# Antibody Fv variants against a ferritin-like diiron domain protein

The starting design was an antibody Fv set against a helical face of a ferritin-like diiron domain-containing protein from Actinomycetes. All structures and changes in binding came from computation, not experiment.

Target: MATGETGFTDVEFDLISVQYHSLKAGHDYGQYVRDAENAGRDDIASFFREVMQQDSERAHRCHQYLGEIMSAKGGQPG

Starting design: VH: QVQLQQWGAGLLKPSETLSLTCAVYGGSLSGYLWSWIRQPPGKGLEWIGEINQFGFANYNPSLKSRVTMSVDTSKNQFSLKVSSVTAADTAVYFCAREIDDSETSDVWGKGTTVTVSS VL: QSVLTQPPSASGTPGQRVSISCSGSSSDMDIALVWWYQQLPGTAPKLLIFFNSFRPSGVPDRFSGSKSGTSASLAISGLRSEDEADYYCAALLFDTPTWVFGTGTKVTVL

Predicted starting complex, target first:
Amino acid sequence: MATGETGFTDVEFDLISVQYHSLKAGHDYGQYVRDAENAGRDDIASFFREVMQQDSERAHRCHQYLGEIMSAKGGQPG
Amino acid sequence: QVQLQQWGAGLLKPSETLSLTCAVYGGSLSGYLWSWIRQPPGKGLEWIGEINQFGFANYNPSLKSRVTMSVDTSKNQFSLKVSSVTAADTAVYFCAREIDDSETSDVWGKGTTVTVSS
Amino acid sequence: QSVLTQPPSASGTPGQRVSISCSGSSSDMDIALVWWYQQLPGTAPKLLIFFNSFRPSGVPDRFSGSKSGTSASLAISGLRSEDEADYYCAALLFDTPTWVFGTGTKVTVL
Repeated sequence: MATGETGFTDVEFDLISVQYHSLKAGHDYGQYVRDAENAGRDDIASFFREVMQQDSERAHRCHQYLGEIMSAKGGQPG
Repeated sequence: QVQLQQWGAGLLKPSETLSLTCAVYGGSLSGYLWSWIRQPPGKGLEWIGEINQFGFANYNPSLKSRVTMSVDTSKNQFSLKVSSVTAADTAVYFCAREIDDSETSDVWGKGTTVTVSS
Repeated sequence: QSVLTQPPSASGTPGQRVSISCSGSSSDMDIALVWWYQQLPGTAPKLLIFFNSFRPSGVPDRFSGSKSGTSASLAISGLRSEDEADYYCAALLFDTPTWVFGTGTKVTVL
């Protein structure tokens, strides 16, 4: 991973990237839940729902960190 | 390099179903989200929806009741249907690959003009 | 339904800086991620900015994006005649996730 290639700090880009992919993962896990249910494996379906909840929590956490970074920038009067 | 080719019927009567297809060349459907976007004459862009290689789709809430997207992995294609068309559905329709942090360029089809007669 | 508002037009002379705003409700924009597209007449849109402020390979650094709270902005510095085009923001709305495009801005180079 090359630092500074995007014109933003590497940490901010990394947080946004994690946030984005965590939110988009639902396209895959939603199908996995249905597949598990169709196979009569509600225990596996429950596991995939747990993974989806963890993705949502991770995206929220990324958003919180991004907000903290933005507040620190805005707290630096020019 | 990845290229998109799109086709479908360009002239429809009200109440018919619009059907468009987009083929992916030089790449795979897997690992990406694939979108349809439309643009009425002289107006702005409107996102219709996106779909992954498994057929899971997210749609524009204002269109969701009339829109269905599908994917055919054996043909490396994805498709759009819009039911119950009216003159308001007249637009240029684009297919596109959604960019993410793993790709530094976007890919769009050239557009298909669809006219719904009044 | 979500709406992203842009000014209908903006203009400048060659070499000037032009800025285009993109705003929506706080519930839509506060946590949204923003893309910017350029559309030359008769062509498909081309991505200029993704993830609020990042440029894809091949996009000149005179295009820059930013986002603060409920508002995003595209700036074109060193304006050139080939920059005359329509510009659209697009937001990825967090909770669904779904896309919405802005109303569009026609940039004229005087």

Binder residues are marked VH or VL and numbered sequentially along each chain; residues without a chain label belong to the target.

Tyr20 and Lys24 lay at the centre of the site. VH Glu50 and VH Glu98 formed salt bridges with Lys24, while VL Leu33, VL Trp35, VL Phe51 and VL Leu92 gathered around Tyr20. On one side, VL phenylalanines covered Phe13; on the other, CDR-H2 met His27, Asp28 and Gln31. Each step was compared with the current lead, the best design up to that point.

## The VL loops and CDR-H2

Step 1 swapped VL proline 97 to valine in CDR-L3 and gave a far better predicted binder. The proline had only grazed Leu23 and Lys24, whereas valine rested against both. Its branched side chain probably suited the nonpolar surface formed by the leucine and the lysine's carbon stem. This variant became the current lead.

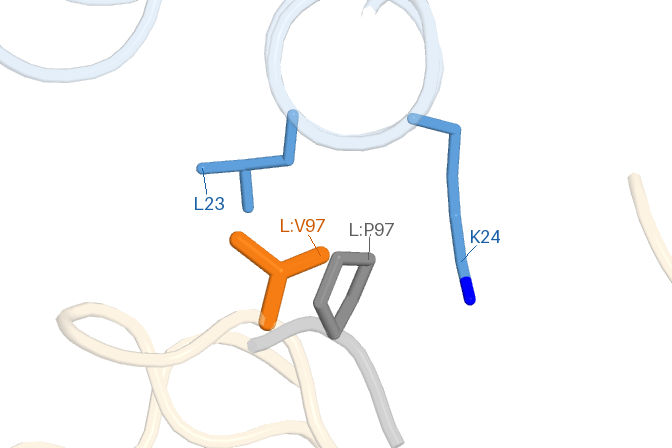
VL proline 97 to valine beside Leu23 and Lys24, with the old side chain gray, the new one orange and target residues blue. The close-ups each come from a single predicted structure, whose polar contacts are dashed; only those that persist from model to model count as bonds in the text.

In step 2, VL serine 53 to asparagine in CDR-L2 was predicted to be neutral. Serine had lain against Phe8; asparagine merely brushed Glu12 and the target's C-terminal tail. This peripheral position seemed to contribute little with either residue, and serine stayed.

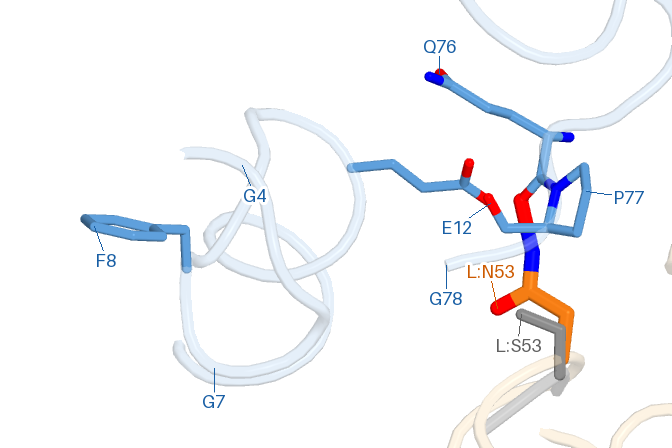
VL serine 53 to asparagine, with target residues including Phe8, Glu12, Gln76, Pro77 and Gly78.

Step 3, VH glutamate 50 to arginine in CDR-H2, was predicted to be strongly deleterious. Glutamate had formed a salt bridge with Lys24, and the arginine variant could not be placed reliably on the target. Its contacts were therefore uncertain, but a positive charge facing the lysine plausibly turned attraction into repulsion. The swap was dropped.

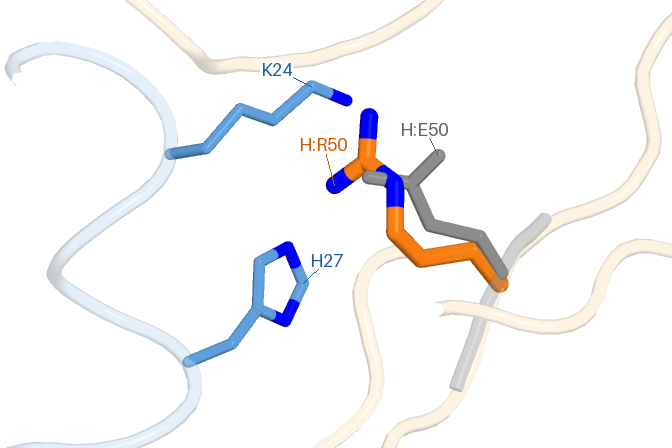
VH glutamate 50 to arginine near Lys24 and His27, with the variant laid onto the earlier design's pose.

Swapping VH phenylalanine 56 to isoleucine, also in CDR-H2, produced a better predicted binder in step 4. In the current lead the ring had leaned on His27; isoleucine instead met Asp28, Gln31 and Tyr32. A compact hydrophobic group may have fitted this stretch of helix more closely. The swap was carried forward, although VH Asp100 lost contact with His21.

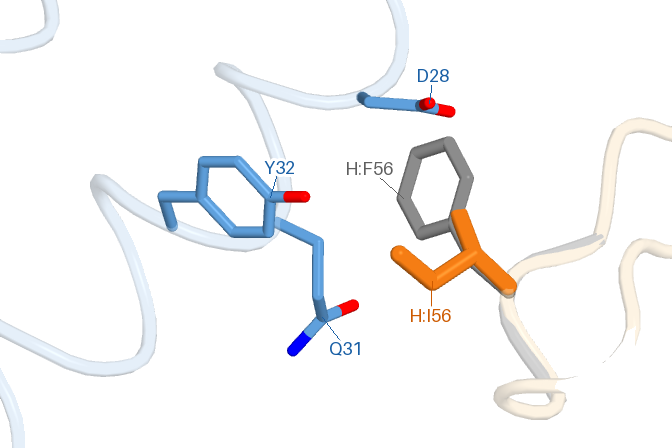
VH phenylalanine 56 to isoleucine near Asp28, Gln31 and Tyr32, with the old binder laid onto the new pose.

## CDR-H3, CDR-L1 and the aromatic patch

Step 5 changed VH isoleucine 99 to phenylalanine in CDR-H3, yielding a poorer predicted binder. Isoleucine had scarcely reached Tyr20, to which the new residue hydrogen-bonded through its backbone. CDR-H2 gained contacts with His27 and Asp28, but the hydrogen bonds from VH Glu98 to Tyr20 and VH Asn58 to His27 disappeared, and VH Asp101 left Phe13. The bulkier ring may have disturbed its neighbours, and it was not kept.

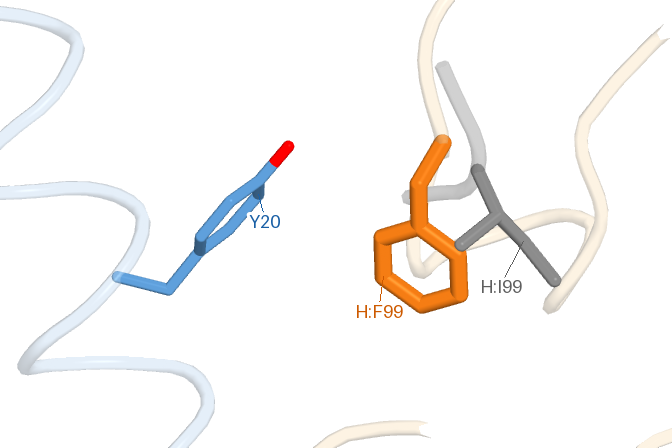
VH isoleucine 99 to phenylalanine beside Tyr20.

Step 6 combined VH serine 102 to proline in CDR-H3 with VL isoleucine 31 to glycine in CDR-L1, and was predicted to be strongly beneficial. Serine had made no lasting contact, whereas proline sat against Phe13. Glycine exchanged isoleucine's glancing contact with His63 for a backbone hydrogen bond to Gln19. VH Asp100 gained a hydrogen bond to His21, while VH Asp101 released Phe13, Ser17 and His21.

Proline may have stiffened its loop while offering a nonpolar face to the aromatic ring, and glycine may have let the backbone approach the helix. Neither swap was tested alone, and both entered the current lead.

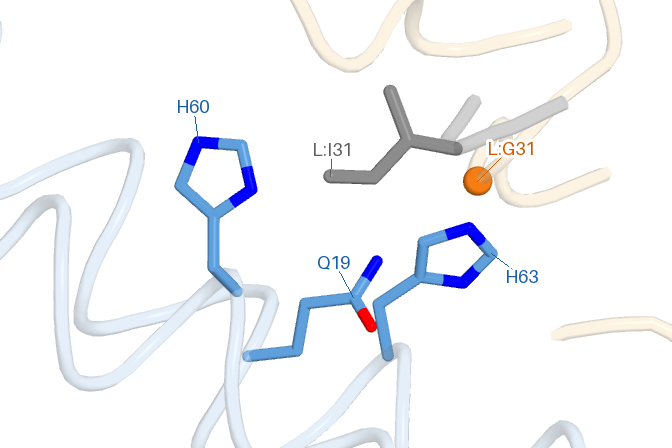
VL isoleucine 31 to glycine near Gln19, His60 and His63.

In step 7, VH proline 102 to valine together with VL glycine 31 to glutamate made a far poorer predicted binder. Valine lost Phe13 and only skimmed His21. Glutamate kept the backbone bond to Gln19, hydrogen-bonded to His60 and touched His63. However, the pose shifted, VL Phe94 left Gln19, and hydrogen bonds from VH Asp100 to His21 and VL Asp30 to His63 broke. Either swap could have been responsible, and both were discarded.

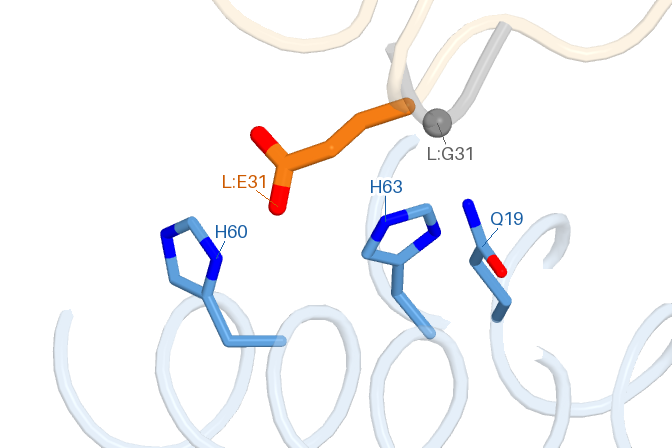
VL glycine 31 to glutamate near Gln19, His60 and His63.

Step 8, VL phenylalanine 51 to leucine in CDR-L2, was predicted to be highly deleterious. The ring had spanned Phe13, Ile16, Ser17 and Tyr20, but leucine reached only Ile16 and Tyr20. Nearby, VL Phe50 lost Phe13, and VL Phe54 lost Thr9 and Glu12. Hydrophobicity alone apparently could not replace a broad ring bridging successive helical turns, so phenylalanine remained.

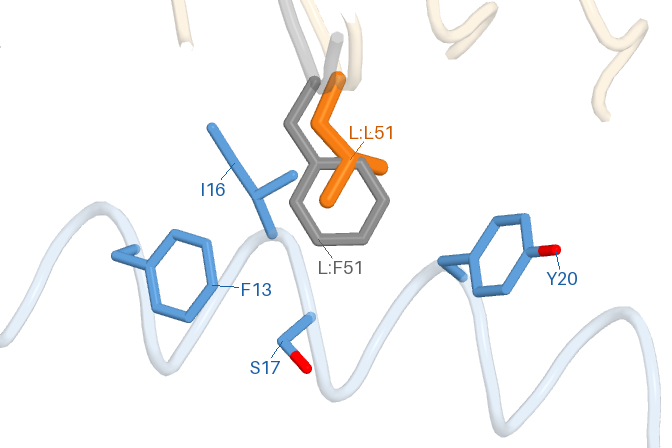
VL phenylalanine 51 to leucine against Phe13, Ile16, Ser17 and Tyr20.

## The histidine edge and the surroundings of Lys24

Step 9 paired VL glycine 31 to alanine with VL valine 97 to proline, and left predicted binding essentially unchanged. Alanine preserved the backbone bond to Gln19 and added contact with His63. Proline held Leu23 but met His27 in place of Lys24. Given step 1, alanine may have offset a loss, or proline may have fitted better in this background; the contacts did not settle which. The current lead was retained.

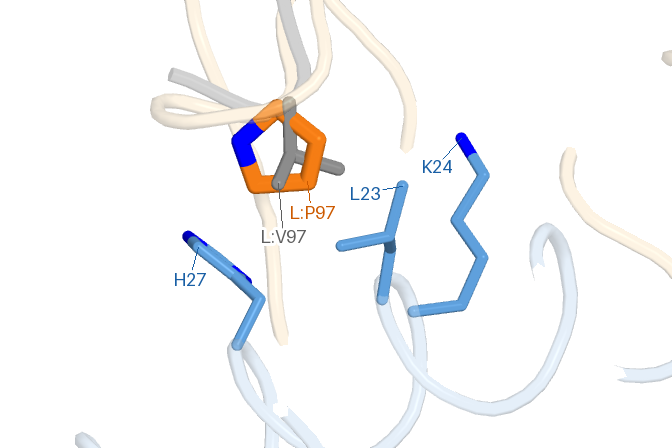
VL valine 97 to proline beside Leu23, Lys24 and His27.

With VL aspartate 30 to tyrosine in CDR-L1, step 10 gave a comparable predicted binder. Aspartate had hydrogen-bonded to His63, whereas tyrosine bonded to His60 and lay against both histidines. The exchange appeared to be an even one and was not adopted.

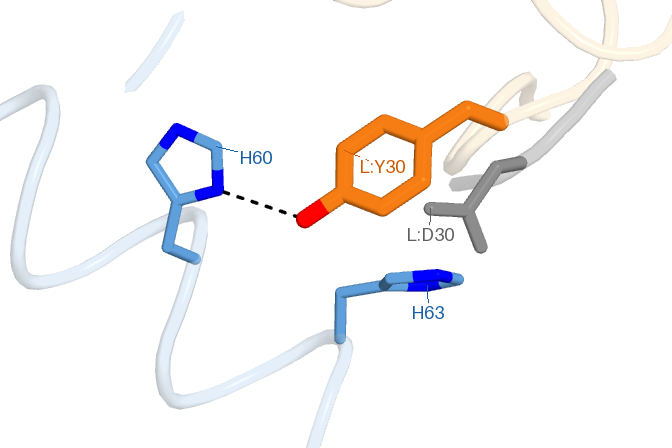
VL aspartate 30 to tyrosine beside His60 and His63.

Step 11 swapped VH leucine 33 to glutamate in CDR-H1 and was predicted to be neutral. Like leucine, glutamate touched Lys24, but it formed no salt bridge and brought its negative charge near Asp28. VL Leu92 and VL Val97 lost Lys24, while VH Asn52 gained a hydrogen bond to Asp28 and VH Glu98 settled against Tyr20. These effects may have cancelled, and leucine stayed.

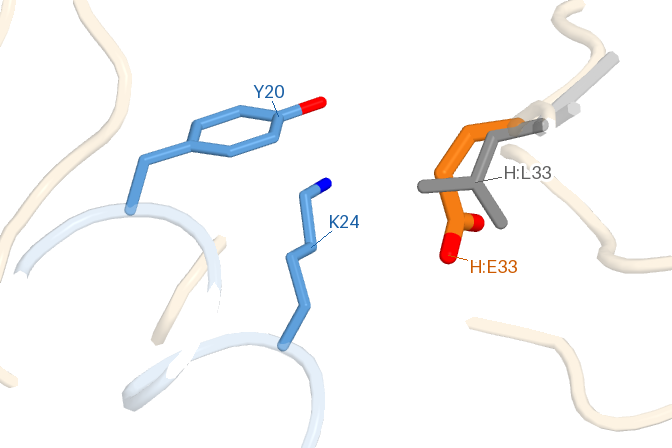
VH leucine 33 to glutamate near Tyr20 and Lys24.

In step 12, VH leucine 33 to tryptophan plus VL valine 97 to leucine resulted in a poorer predicted binder. Both larger residues kept their predecessors' contacts, and VL Leu97 also reached His27. VH Asn52 and VH Glu98 made the same gains as in step 11, but VL Leu92 lost Lys24. Crowding around the lysine was a possible cause, though not one assignable to either swap. Neither was kept.

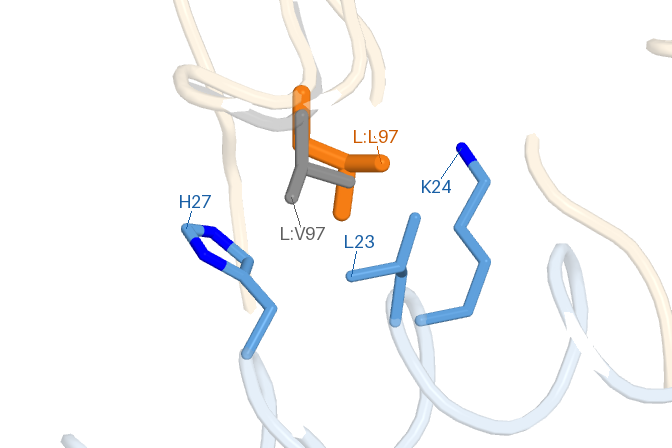
VL valine 97 to leucine beside Leu23, Lys24 and His27.

## Along the helix from Phe13 to Tyr32

Step 13, VL leucine 33 to isoleucine in CDR-L1, was predicted to be neutral. Both isomers covered Ile16 and Tyr20, and isoleucine additionally touched Gln19. The site seemed to accept either shape, and the current lead stood.

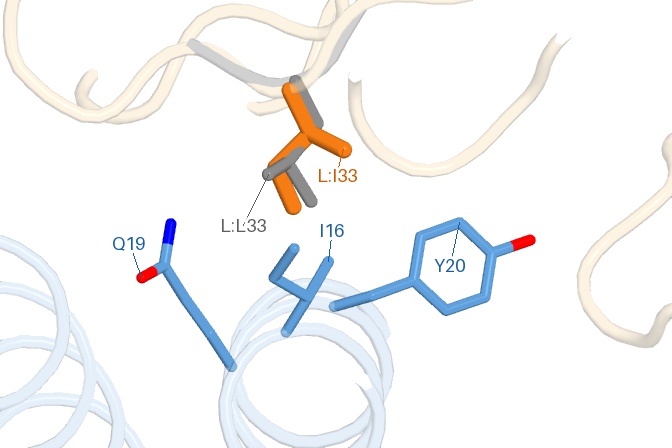
VL leucine 33 to isoleucine against Ile16, Gln19 and Tyr20.

Step 14 joined VH isoleucine 56 to glutamine with VL glycine 31 to arginine, a combination predicted to be deleterious. Glutamine stayed against Asp28 and Tyr32 and hydrogen-bonded to the latter, but lost Gln31. Arginine kept the backbone bond to Gln19, lay along His60 and His63, and bonded to His60. VL Val97 also gained His27. The contacts alone did not explain the decline; immobilising and desolvating long polar side chains may have outweighed the new bonds. The pair was set aside.

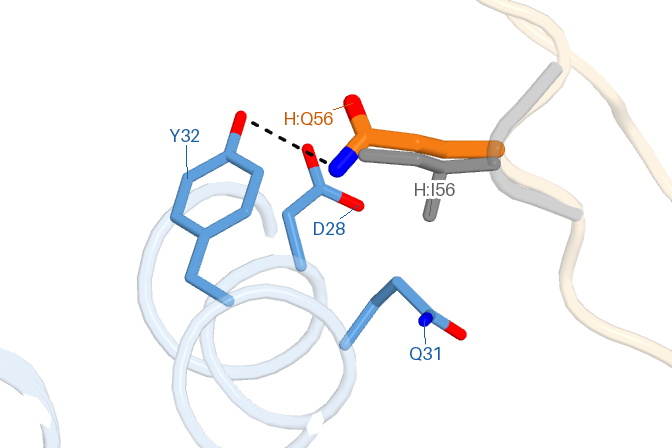
VH isoleucine 56 to glutamine near Asp28, Gln31 and Tyr32.

In step 15, swapping VL phenylalanine 51 to threonine gave a far poorer predicted binder. Threonine retained only Ile16, giving up Phe13, Ser17 and Tyr20, and a new contact between VL Phe54 and Ile16 did not compensate. As with leucine, the smaller residue probably left too much of the patch uncovered. The swap was rejected.

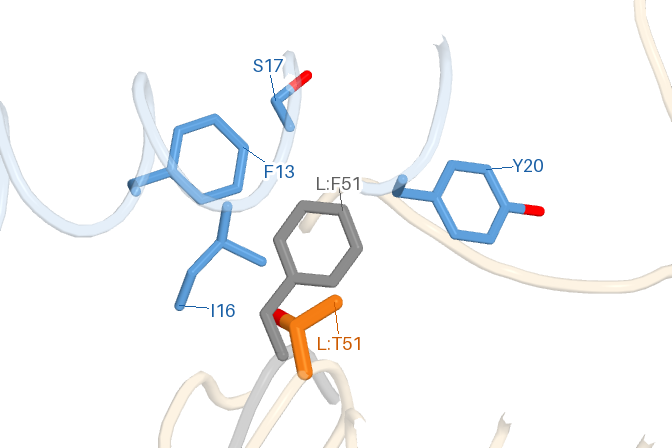
VL phenylalanine 51 to threonine near Phe13, Ile16, Ser17 and Tyr20.

## The interface as a whole

The step 6 variant ranked highest and was a far better predicted binder than the start, with a confidently modelled interface. It carried VH Ile56, VH Pro102, VL Gly31 and VL Val97.

Final design: VH: QVQLQQWGAGLLKPSETLSLTCAVYGGSLSGYLWSWIRQPPGKGLEWIGEINQFGIANYNPSLKSRVTMSVDTSKNQFSLKVSSVTAADTAVYFCAREIDDPETSDVWGKGTTVTVSS VL: QSVLTQPPSASGTPGQRVSISCSGSSSDMDGALVWWYQQLPGTAPKLLIFFNSFRPSGVPDRFSGSKSGTSASLAISGLRSEDEADYYCAALLFDTVTWVFGTGTKVTVL

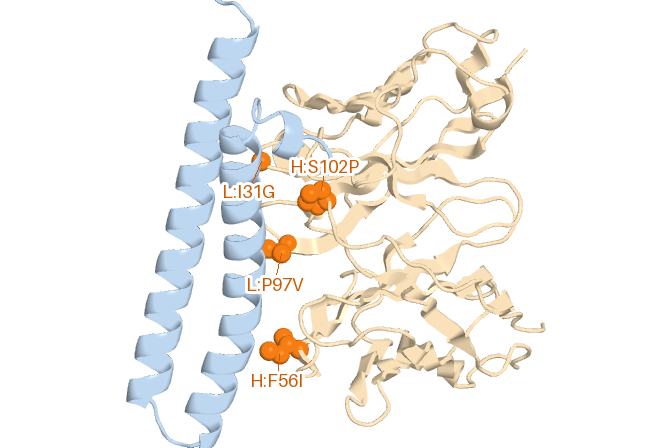
The whole final complex, with the target pale blue, the binder pale orange and side chains that differ from the start as orange spheres.

The predictions favored a binder that met Lys24 with acidic residues, VH Glu50 and VH Glu98, and covered the surface from Phe13 to Tyr20 with a broad aromatic ring at VL 51. Compact, branched hydrophobic residues suited VH 56 and VL 97, although valine's advantage at the latter may have depended on context. VH Pro102 and VL Gly31 were favored as a pair, while VL 30, VL 33, VL 53 and VH 33 tolerated the single swaps tried.

The predictions argued against a positive charge at VH 50, smaller nonaromatic residues at VL 51 and phenylalanine at VH 99. On the weaker evidence of paired swaps, they also disfavored extra bulk around Lys24 and long charged residues at VL 31.